An isoleucine, set in a helix among acidic residues, lay at the heart of this site on the target, a DUF1642 domain-containing protein from Bacillales. The binder was a 75-residue minibinder. All structures and binding changes described here were a model's predictions, not experimental observations.

Target sequence: MKKKVLVKLNDLIGEIEIQIDETFTYINTQTGEIITLSREEMRAAEDEGPLENYPDWQRENIEKAIQIIEDENEVYLDFTLRNGFHEYEIIEEFIGTISDTEVRKELFGVIQGRGAFRRFKDGIREHEVETQWYEFKEKKLRELVIEWCEENGLAIEE

Starting binder: MLSLDQKLSPRELREIYRDIIREAEEAGPDGRLQSIFESLADIFEDAMRRGDPPLAQRALVRMEMFFDQWLFRRQ

The predicted pose of the binder on its target:
């Protein structure tokens, strides 16, 4: 019976929470290592040029990028949940849990249309439910990451 | 260089943040780096306000990564 590789749960959650489109995240399925690379590092790996002109810390990352690009054995797994996280739907679900009918109606109203996320953040501070929101969000992120790992044959280290 | 393994107090996190922001203002990065910094600064400030130092530290590590890449490119 093959033993599943352990991946650090909090590190995967962290990659979702630090959402920018200038980085790419992979998991080494043999070691559990989580690898986050910049667009520049991925481009340098594609260029196949000499690496001697890069600083040591960046050369190391570019070498990992080359291994990922040249992988023909499914060693490296793309952390696709990072790209598919739907915060707006989680916000709607959270608002639905609020027992105060007037707060719930107001928050549903502020998330309609453009600027929904900023208005939501302002609203949860104003109505003093900000702590409940972040507790709800963390719980949902944990559930989503655990489910994603199970679907991809990875075990979780907490 | 910053890492996620360092144990940093909230005061140390704020000091590092101010230093990075000051250095970026003095260097005058282009619009792309500025946009990245604005996004990460928002994450940092929210994390500090809600009492999430690990997330704040991730934001700083990521800010430093992009700033160092930008500075090296300009040499």
């Amino acid at each position: 019976m093959k033993k599943k590789v352990l991946v650090k749960l909090n590190d995967l959650i962290g990659e979702i929470e630090i959402q920018i489109d200038e980085t790419f995240t992979y998991i080494n399925t043999q070691t559990g290592e989580i690898i986050t690379l910049s667009r520049e590092e991925m481009r340098a790996a594609e260029d196949e040029g000499p690496l001697e002109n890069y600083p040591d810390w960046q050369r190391e990352n570019i070498e990992k990028a080359i291994q990922i690009i040249e992988d023909e054995n499914e060693v490296y797994l793309d952390f696709t949940l990072r790209n598919g996280f739907h915060e707006y739907e989680i916000i709607e679900e959270f608002i639905g849990t609020i027992s105060d009918t007037e707060v719930r109606k107001e928050l549903f109203g502020v998330i309609q249309g453009r600027g929904a996320f900023r208005r939501f953040k302002d609203g949860i501070r104003e109505h003093e439910v900000e702590t409940q929101w972040y507790e709800f969000k963390e719980k949902k992120l944990r559930e989503l990451v655990i489910e994603w790992c199970e679907e991809n044959g990875l075990a979780i280290e907490e | 260089m910053l890492s996620l393994d360092q144990k940093l107090s909230p005061r140390e996190l704020r000091e590092i943040y101010r230093d990075i922001i000051r250095e970026a203002e003095e260097a005058g990065p282009d619009g792309r780096l500025q946009s990245i910094f604005e996004s990460l600064a928002d994450i940092f400030e929210d994390a500090m306000r809600r009492g999430d130092p690990p997330l704040a530290q991730r934001a700083l590590v990521r800010m430093e990564m992009f700033f160092d890449q930008w500075l090296f490119r300009r040499q």

That isoleucine, the target's Ile18, was met by binder residues Ile43 from the second helix and Leu55, Arg58 and Arg62 from the third. Each variant was made from the parent, the best design up to that point, and compared with it.

## Variant 1: I43V, Q69I

Together, I43V and Q69I were likely about neutral for binding, so the parent was retained. The shorter Val43 only grazed the target's Glu17 and Ile18, where isoleucine had rested against Ile18. Binder Gln69 had hydrogen-bonded to target Ser38 and Gln58, whereas Ile69 lay against target Glu40 and Trp57. The new packing may have offset the losses.

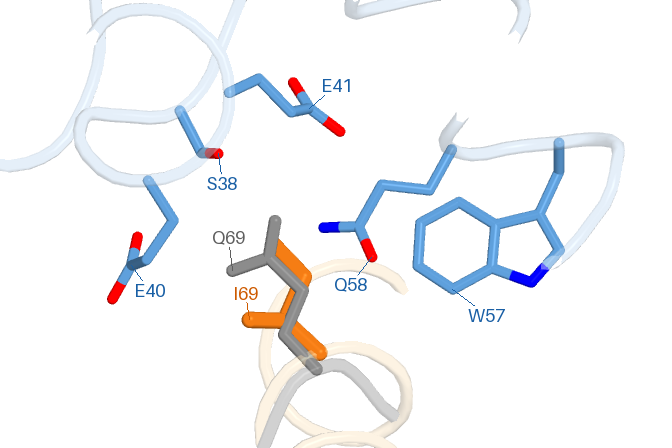
Q69I beside target Ser38, Glu40, Trp57 and Gln58, with the old side chain gray, the new one orange and target residues blue. These views use one predicted model apiece and draw its polar contacts as dashes; only those that persist from model to model count as bonds in the text.

## Variant 2: R50I, R62H, F66Y

Predicted affinity for the R50I, R62H, F66Y variant went down. Binder Arg50 and Arg62 had formed salt bridges with the target's Glu17 and Glu15, respectively. Both disappeared, although Ile50 still touched target Tyr134 and His62 still touched target Ile18. Tyr66 kept phenylalanine's contacts with target Ile20, Glu22 and Thr23. Removing positive charge opposite an acidic helix was a plausible cause, and the substitutions were dropped.

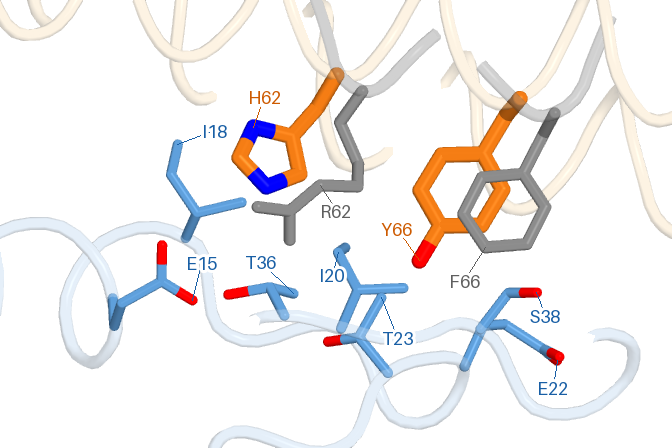
F66Y and R62H near target Glu15, Ile18, Ile20, Glu22 and Thr23.

## Variant 3: M1L, R32H, R58V

With M1L, R32H and R58V, the binder was predicted to bind far less strongly than the parent, and it could not be placed reliably on the target. In the parent, Met1 had touched target Trp57, while Arg32 and Arg58 had paired with target Glu22 and Asp11. Neither histidine nor valine offers arginine's reach or dependable charge, which may explain the decline. The parent stood.

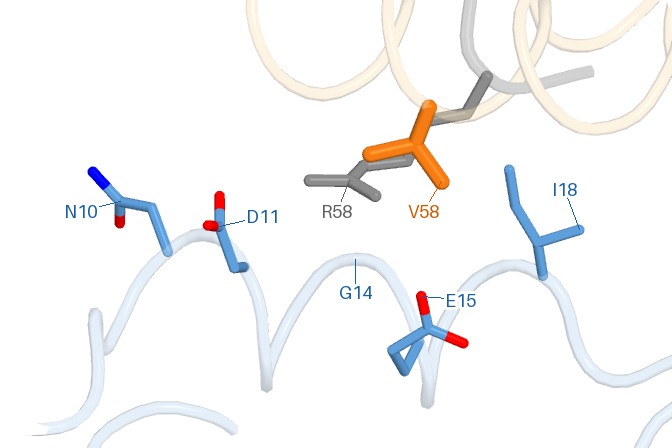
R58V with target Asp11, Gly14, Glu15 and Ile18.

## Variant 4: I36R, M65H

I36R with M65H was likely very detrimental to binding and was not kept. Binder Ile36 had leaned on target Glu22; Arg36 instead made a salt bridge to target Glu40 and a hydrogen bond to the backbone of target Asp21. His65 touched the target's Trp57 in place of Ser38. Meanwhile, binder Phe66 lost target Glu22 and Thr23, and binder Gln69 lost its bond to target Ser38. The new polar contacts seemed to come at the expense of the existing fit.

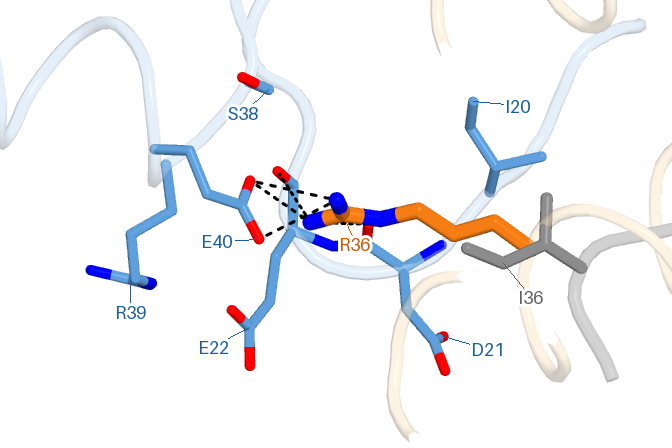
I36R among target Ile20, Asp21, Glu22 and Glu40.

## Variant 5: D46E, R58Q, F66Y

Predicted affinity fell for D46E, R58Q and F66Y, leaving the parent in place. Binder Asp46 had bridged both Lys121 and Arg125 of the target; the longer Glu46 kept only Lys121 and hydrogen-bonded to target Tyr134. Gln58 exchanged arginine's salt bridge to target Asp11 for a backbone hydrogen bond and lost contact with target Ile18. Tyr66 retained only target Ile20. All three positions gave something up, so none could be singled out.

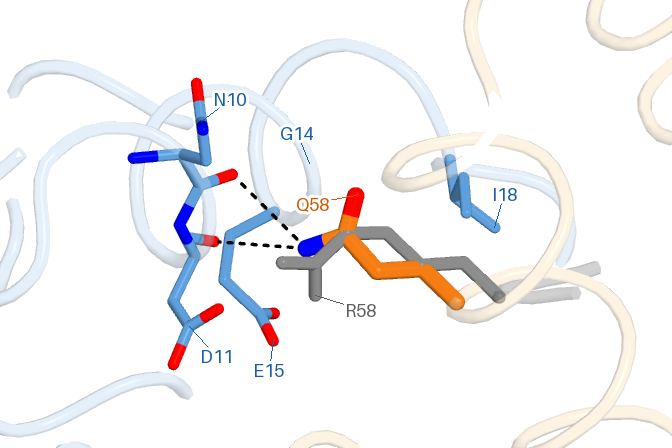
R58Q facing target Asp11, Gly14 and Ile18.

## Variant 6: R49V, L55H, R62L

The R49V, L55H, R62L variant bound less strongly than the parent in the model and was set aside. Val49 lost arginine's salt bridge to target Glu130, and Leu62 kept target Ile18 but lost the bridge to target Glu15. His55 added a hydrogen bond to target Glu17, while the unchanged binder Arg58 parted from target Asp11. The added hydrogen bond apparently could not repay the lost charge pairing.

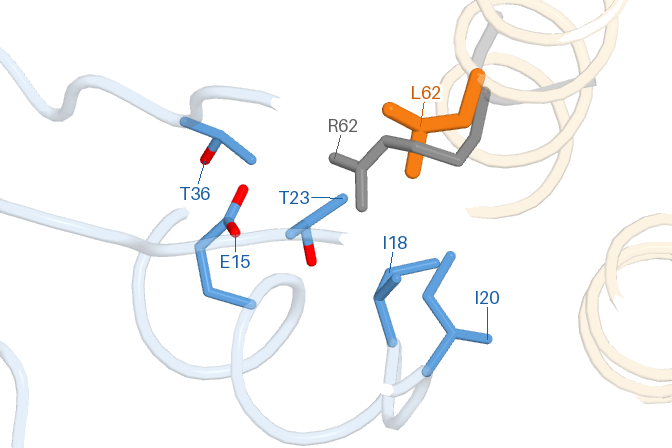
R62L near target Glu15, Ile18 and Ile20.

## Variant 7: R58H, A59I

R58H and A59I were likely to harm binding severely. No dependable complex emerged, and neither was carried forward. In the parent, Arg58 had paired with target Asp11 and lain across target Gly14 and Ile18, while Ala59 only brushed Ile18. Histidine may have been too short, or isoleucine too bulky. Replacing binder Arg58 had again accompanied a decline, though never as a lone substitution.

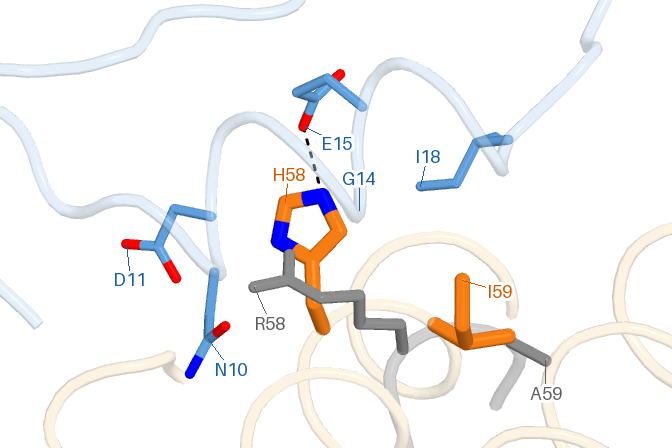
R58H and A59I opposite target Asp11, Gly14 and Ile18.

## Variant 8: R49Y, L55K

For R49Y with L55K, predicted affinity decreased and the parent was kept. Tyr49 still lay against target Arg125, without arginine's like charge, but could not form the salt bridge to target Glu130. Lys55 kept leucine's contact with target Glu17, lost target Ile18 and brought a positive charge close to target Lys137. Binder Arg50 also lost its bridge to target Glu17. Relieving one possible repulsion had introduced another and cost favorable contacts.

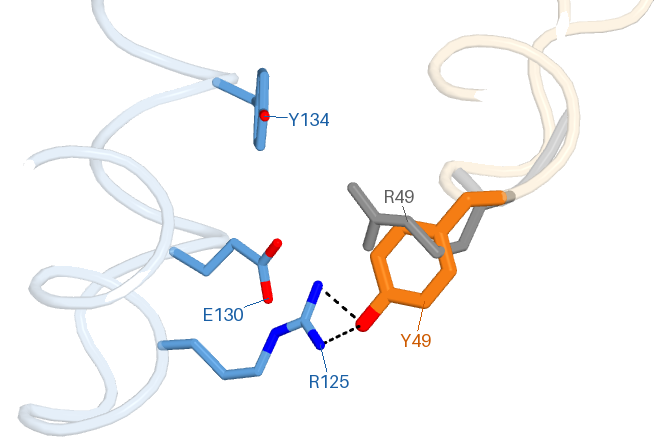
R49Y beside target Arg125, Glu130 and Tyr134.

## Variant 9: R32N, D46E

Carrying R32N and D46E, the binder was expected to bind much more weakly than the parent, with no reliable placement, and the pair was rejected. Neutral Asn32 could not reproduce arginine's salt bridge to target Glu22. Glu46 preserved the charge of the aspartate that had engaged target Lys121 and Arg125, but lengthened the side chain. Disturbing both of these charged contacts may have been too much.

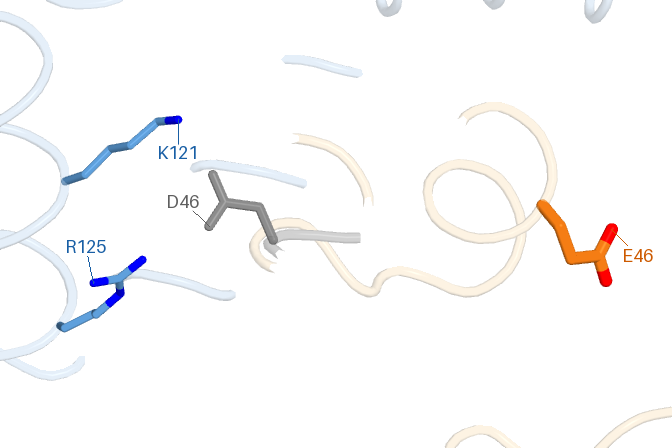
D46E near target Lys121 and Arg125, with the variant laid onto the parent's pose.

## Variant 10: R49L, M65A, F66S

The combination of R49L, M65A and F66S was likely highly unfavorable for binding; it gave no credible complex and was discarded. Leu49 removed the charge that had paired with target Glu130. Ala65 and Ser66 were much smaller than the residues that had covered the target's Ser38 and its Ile20, Glu22 and Thr23, probably leaving that surface poorly filled.

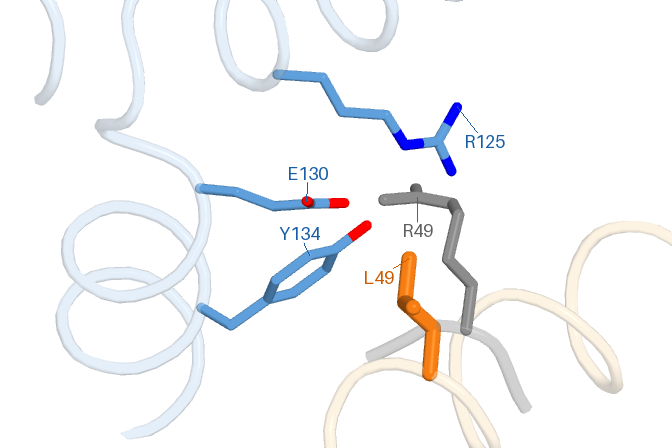
R49L with target Arg125, Glu130 and Tyr134.

## Variant 11: S39T, Q69E

Predicted affinity for the S39T, Q69E variant went up, and it became the parent. Binder Ser39 had hardly reached target Ile20, whereas Thr39, with its extra methyl group, packed against it. Glu69 preserved glutamine's hydrogen bonds to target Ser38 and Gln58 and added contact with target Glu40, although its charge sat near target Glu41. These small changes plausibly tightened the fit, but their separate contributions were unknown.

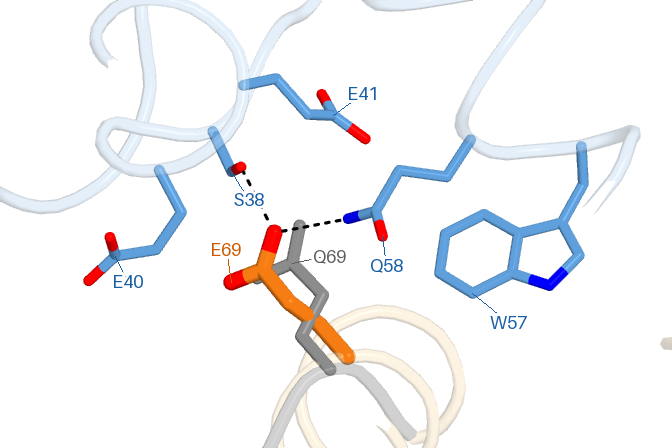
Q69E among target Ser38, Glu40, Glu41 and Gln58.

## Variant 12: S3T, I36A, F66M

The variant with S3T, I36A and F66M was computed to bind more strongly than the parent and replaced it. Binder position 3 made no lasting target contact before or after. Ala36 touched target Ile20 as well as Glu22, and the flexible Met66 kept both while releasing target Thr23. Binder Leu40 now also reached target Ile20, and binder Arg62 reached target Thr36.

Slimmer side chains may have let the helices settle around the target's Ile20. The gain came even though binder Arg50 lost its salt bridge to target Glu17 and binder Leu55 left target Ile18, suggesting that neither contact was essential.

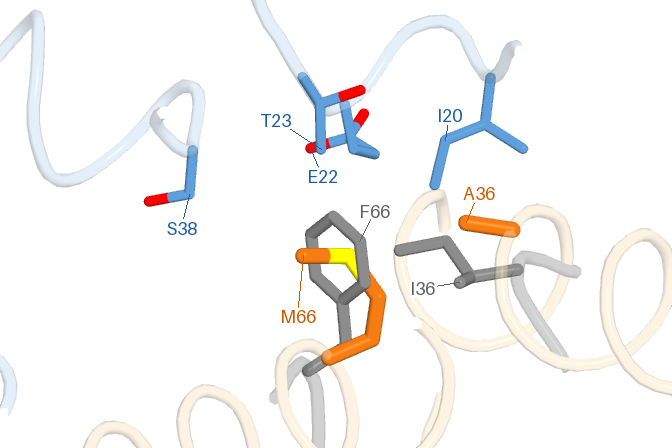
F66M and I36A around target Ile20, Glu22 and Thr23.

## Variant 13: I43A, M66R

Relative to the new parent, I43A and M66R were likely very damaging to binding, and the model found no convincing arrangement. Ala43 removed most of the side chain that had met target Ile18. Arg66 might have paired with target Glu22, but it also put a charge where methionine had covered the nonpolar target Ile20. Either change could have spoiled the hydrophobic center, and both were dropped.

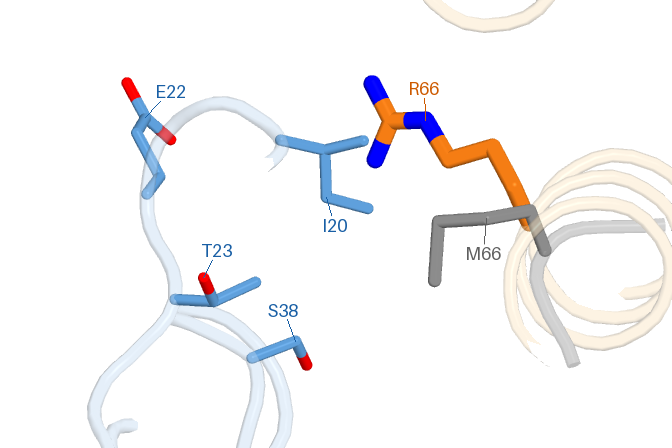
M66R near target Ile20, Glu22 and Thr23.

## Variant 14: L4G, M66R, W70H

Predicted affinity dropped sharply with L4G, M66R and W70H, again without a trustworthy complex, so the parent stayed. Binder Leu4 and Trp70 had made no persistent target contacts, though replacing them could have affected the binder's own fold. The recurrence of M66R strengthened, without proving, the inference that charge was unwelcome beside target Ile20.

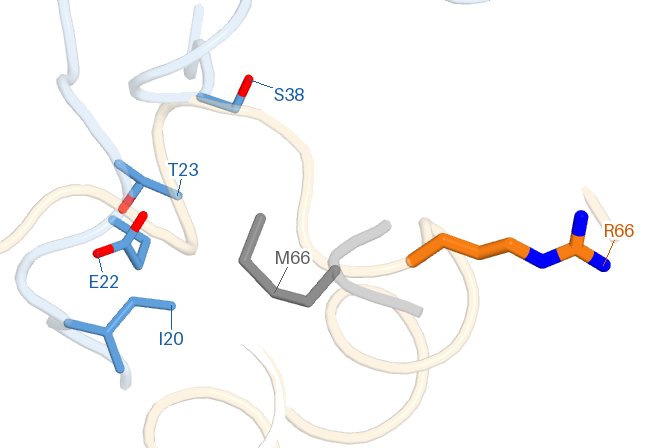
M66R by target Ile20 and Glu22, with the variant superimposed on the parent's pose.

## Variant 15: I43M, R50F, D68T

With I43M, R50F and D68T, modelled binding was weaker than the parent's, and the variant was not adopted. Met43 kept target Ile18, Phe50 kept target Tyr134 and added Thr131, and Thr68 kept target Trp57. Binder Ala36 lost target Ile20, but binder Leu55 and Ala59 gained target Ile18, and binder Arg58 gained a salt bridge to target Glu15. The contacts did not readily explain the decline.

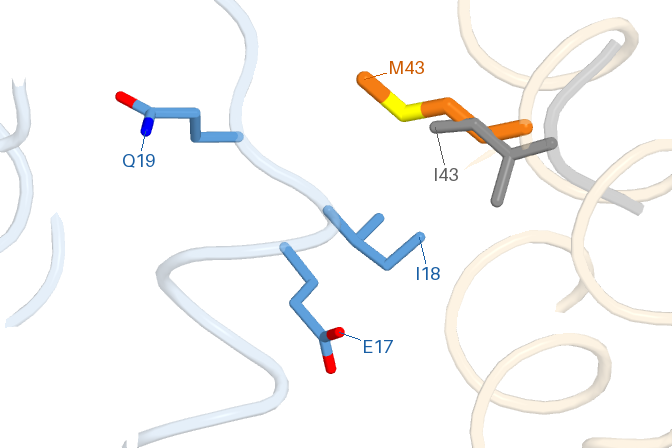
I43M beside target Glu17, Ile18 and Gln19.

## Variant 16: R62E, F72K

R62E together with F72K was likely strongly detrimental to binding, yielded no reliable complex and was not retained. Binder Arg62 had paired with target Glu15 while lying against target Ile18, Ile20 and Thr36; glutamate would be expected to repel that acidic partner. Lys72 removed the aromatic ring that had rested on the target's loop of Asn53, Tyr54 and Pro55.

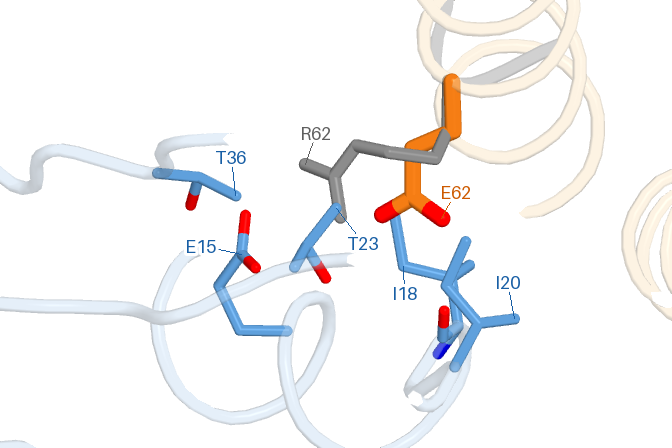
R62E near target Glu15, Ile18, Ile20 and Thr36, with the variant overlaid on the parent's pose.

## The resulting design and the site

Variant 12 was the best design overall, carrying S3T, I36A, S39T, F66M and Q69E. It was predicted to bind better than the starting binder, with a confidently modelled interface.

Final binder: MLTLDQKLSPRELREIYRDIIREAEEAGPDGRLQSAFETLADIFEDAMRRGDPPLAQRALVRMEMMFDEWLFRRQ

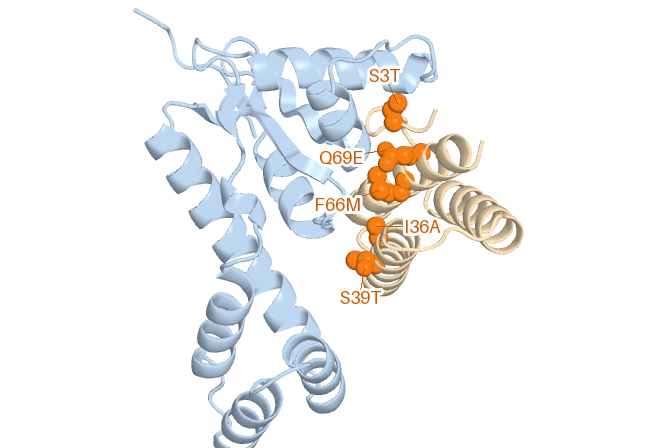
The whole final complex, with the target pale blue, the binder pale orange and side chains that differ from the start as orange spheres.

The predictions favored close, largely nonpolar packing around the target's Ile18 and Ile20, although every substitution was assessed alongside others. On the binder, that meant isoleucine at 43 (valine was tolerated in one pairing), a small residue at 36, threonine at 39, leucine at 40 and methionine at 66.

Around this center, they favored binder arginines at 32, 49, 58 and 62, facing target Glu22, Glu130, Asp11 and Glu15, respectively, and aspartate at 46 facing target Lys121. The best design also had binder Met65 against target Leu37 and Ser38, binder Glu69 hydrogen-bonded to target Ser38 and Gln58, and binder Phe72 on the target's Tyr54 and Pro55.

The changes to avoid, as far as the predictions showed, were replacing those four arginines, lengthening binder Asp46, putting arginine at binder position 36 or 66, and cutting positions 43, 65 or 66 down to very small side chains.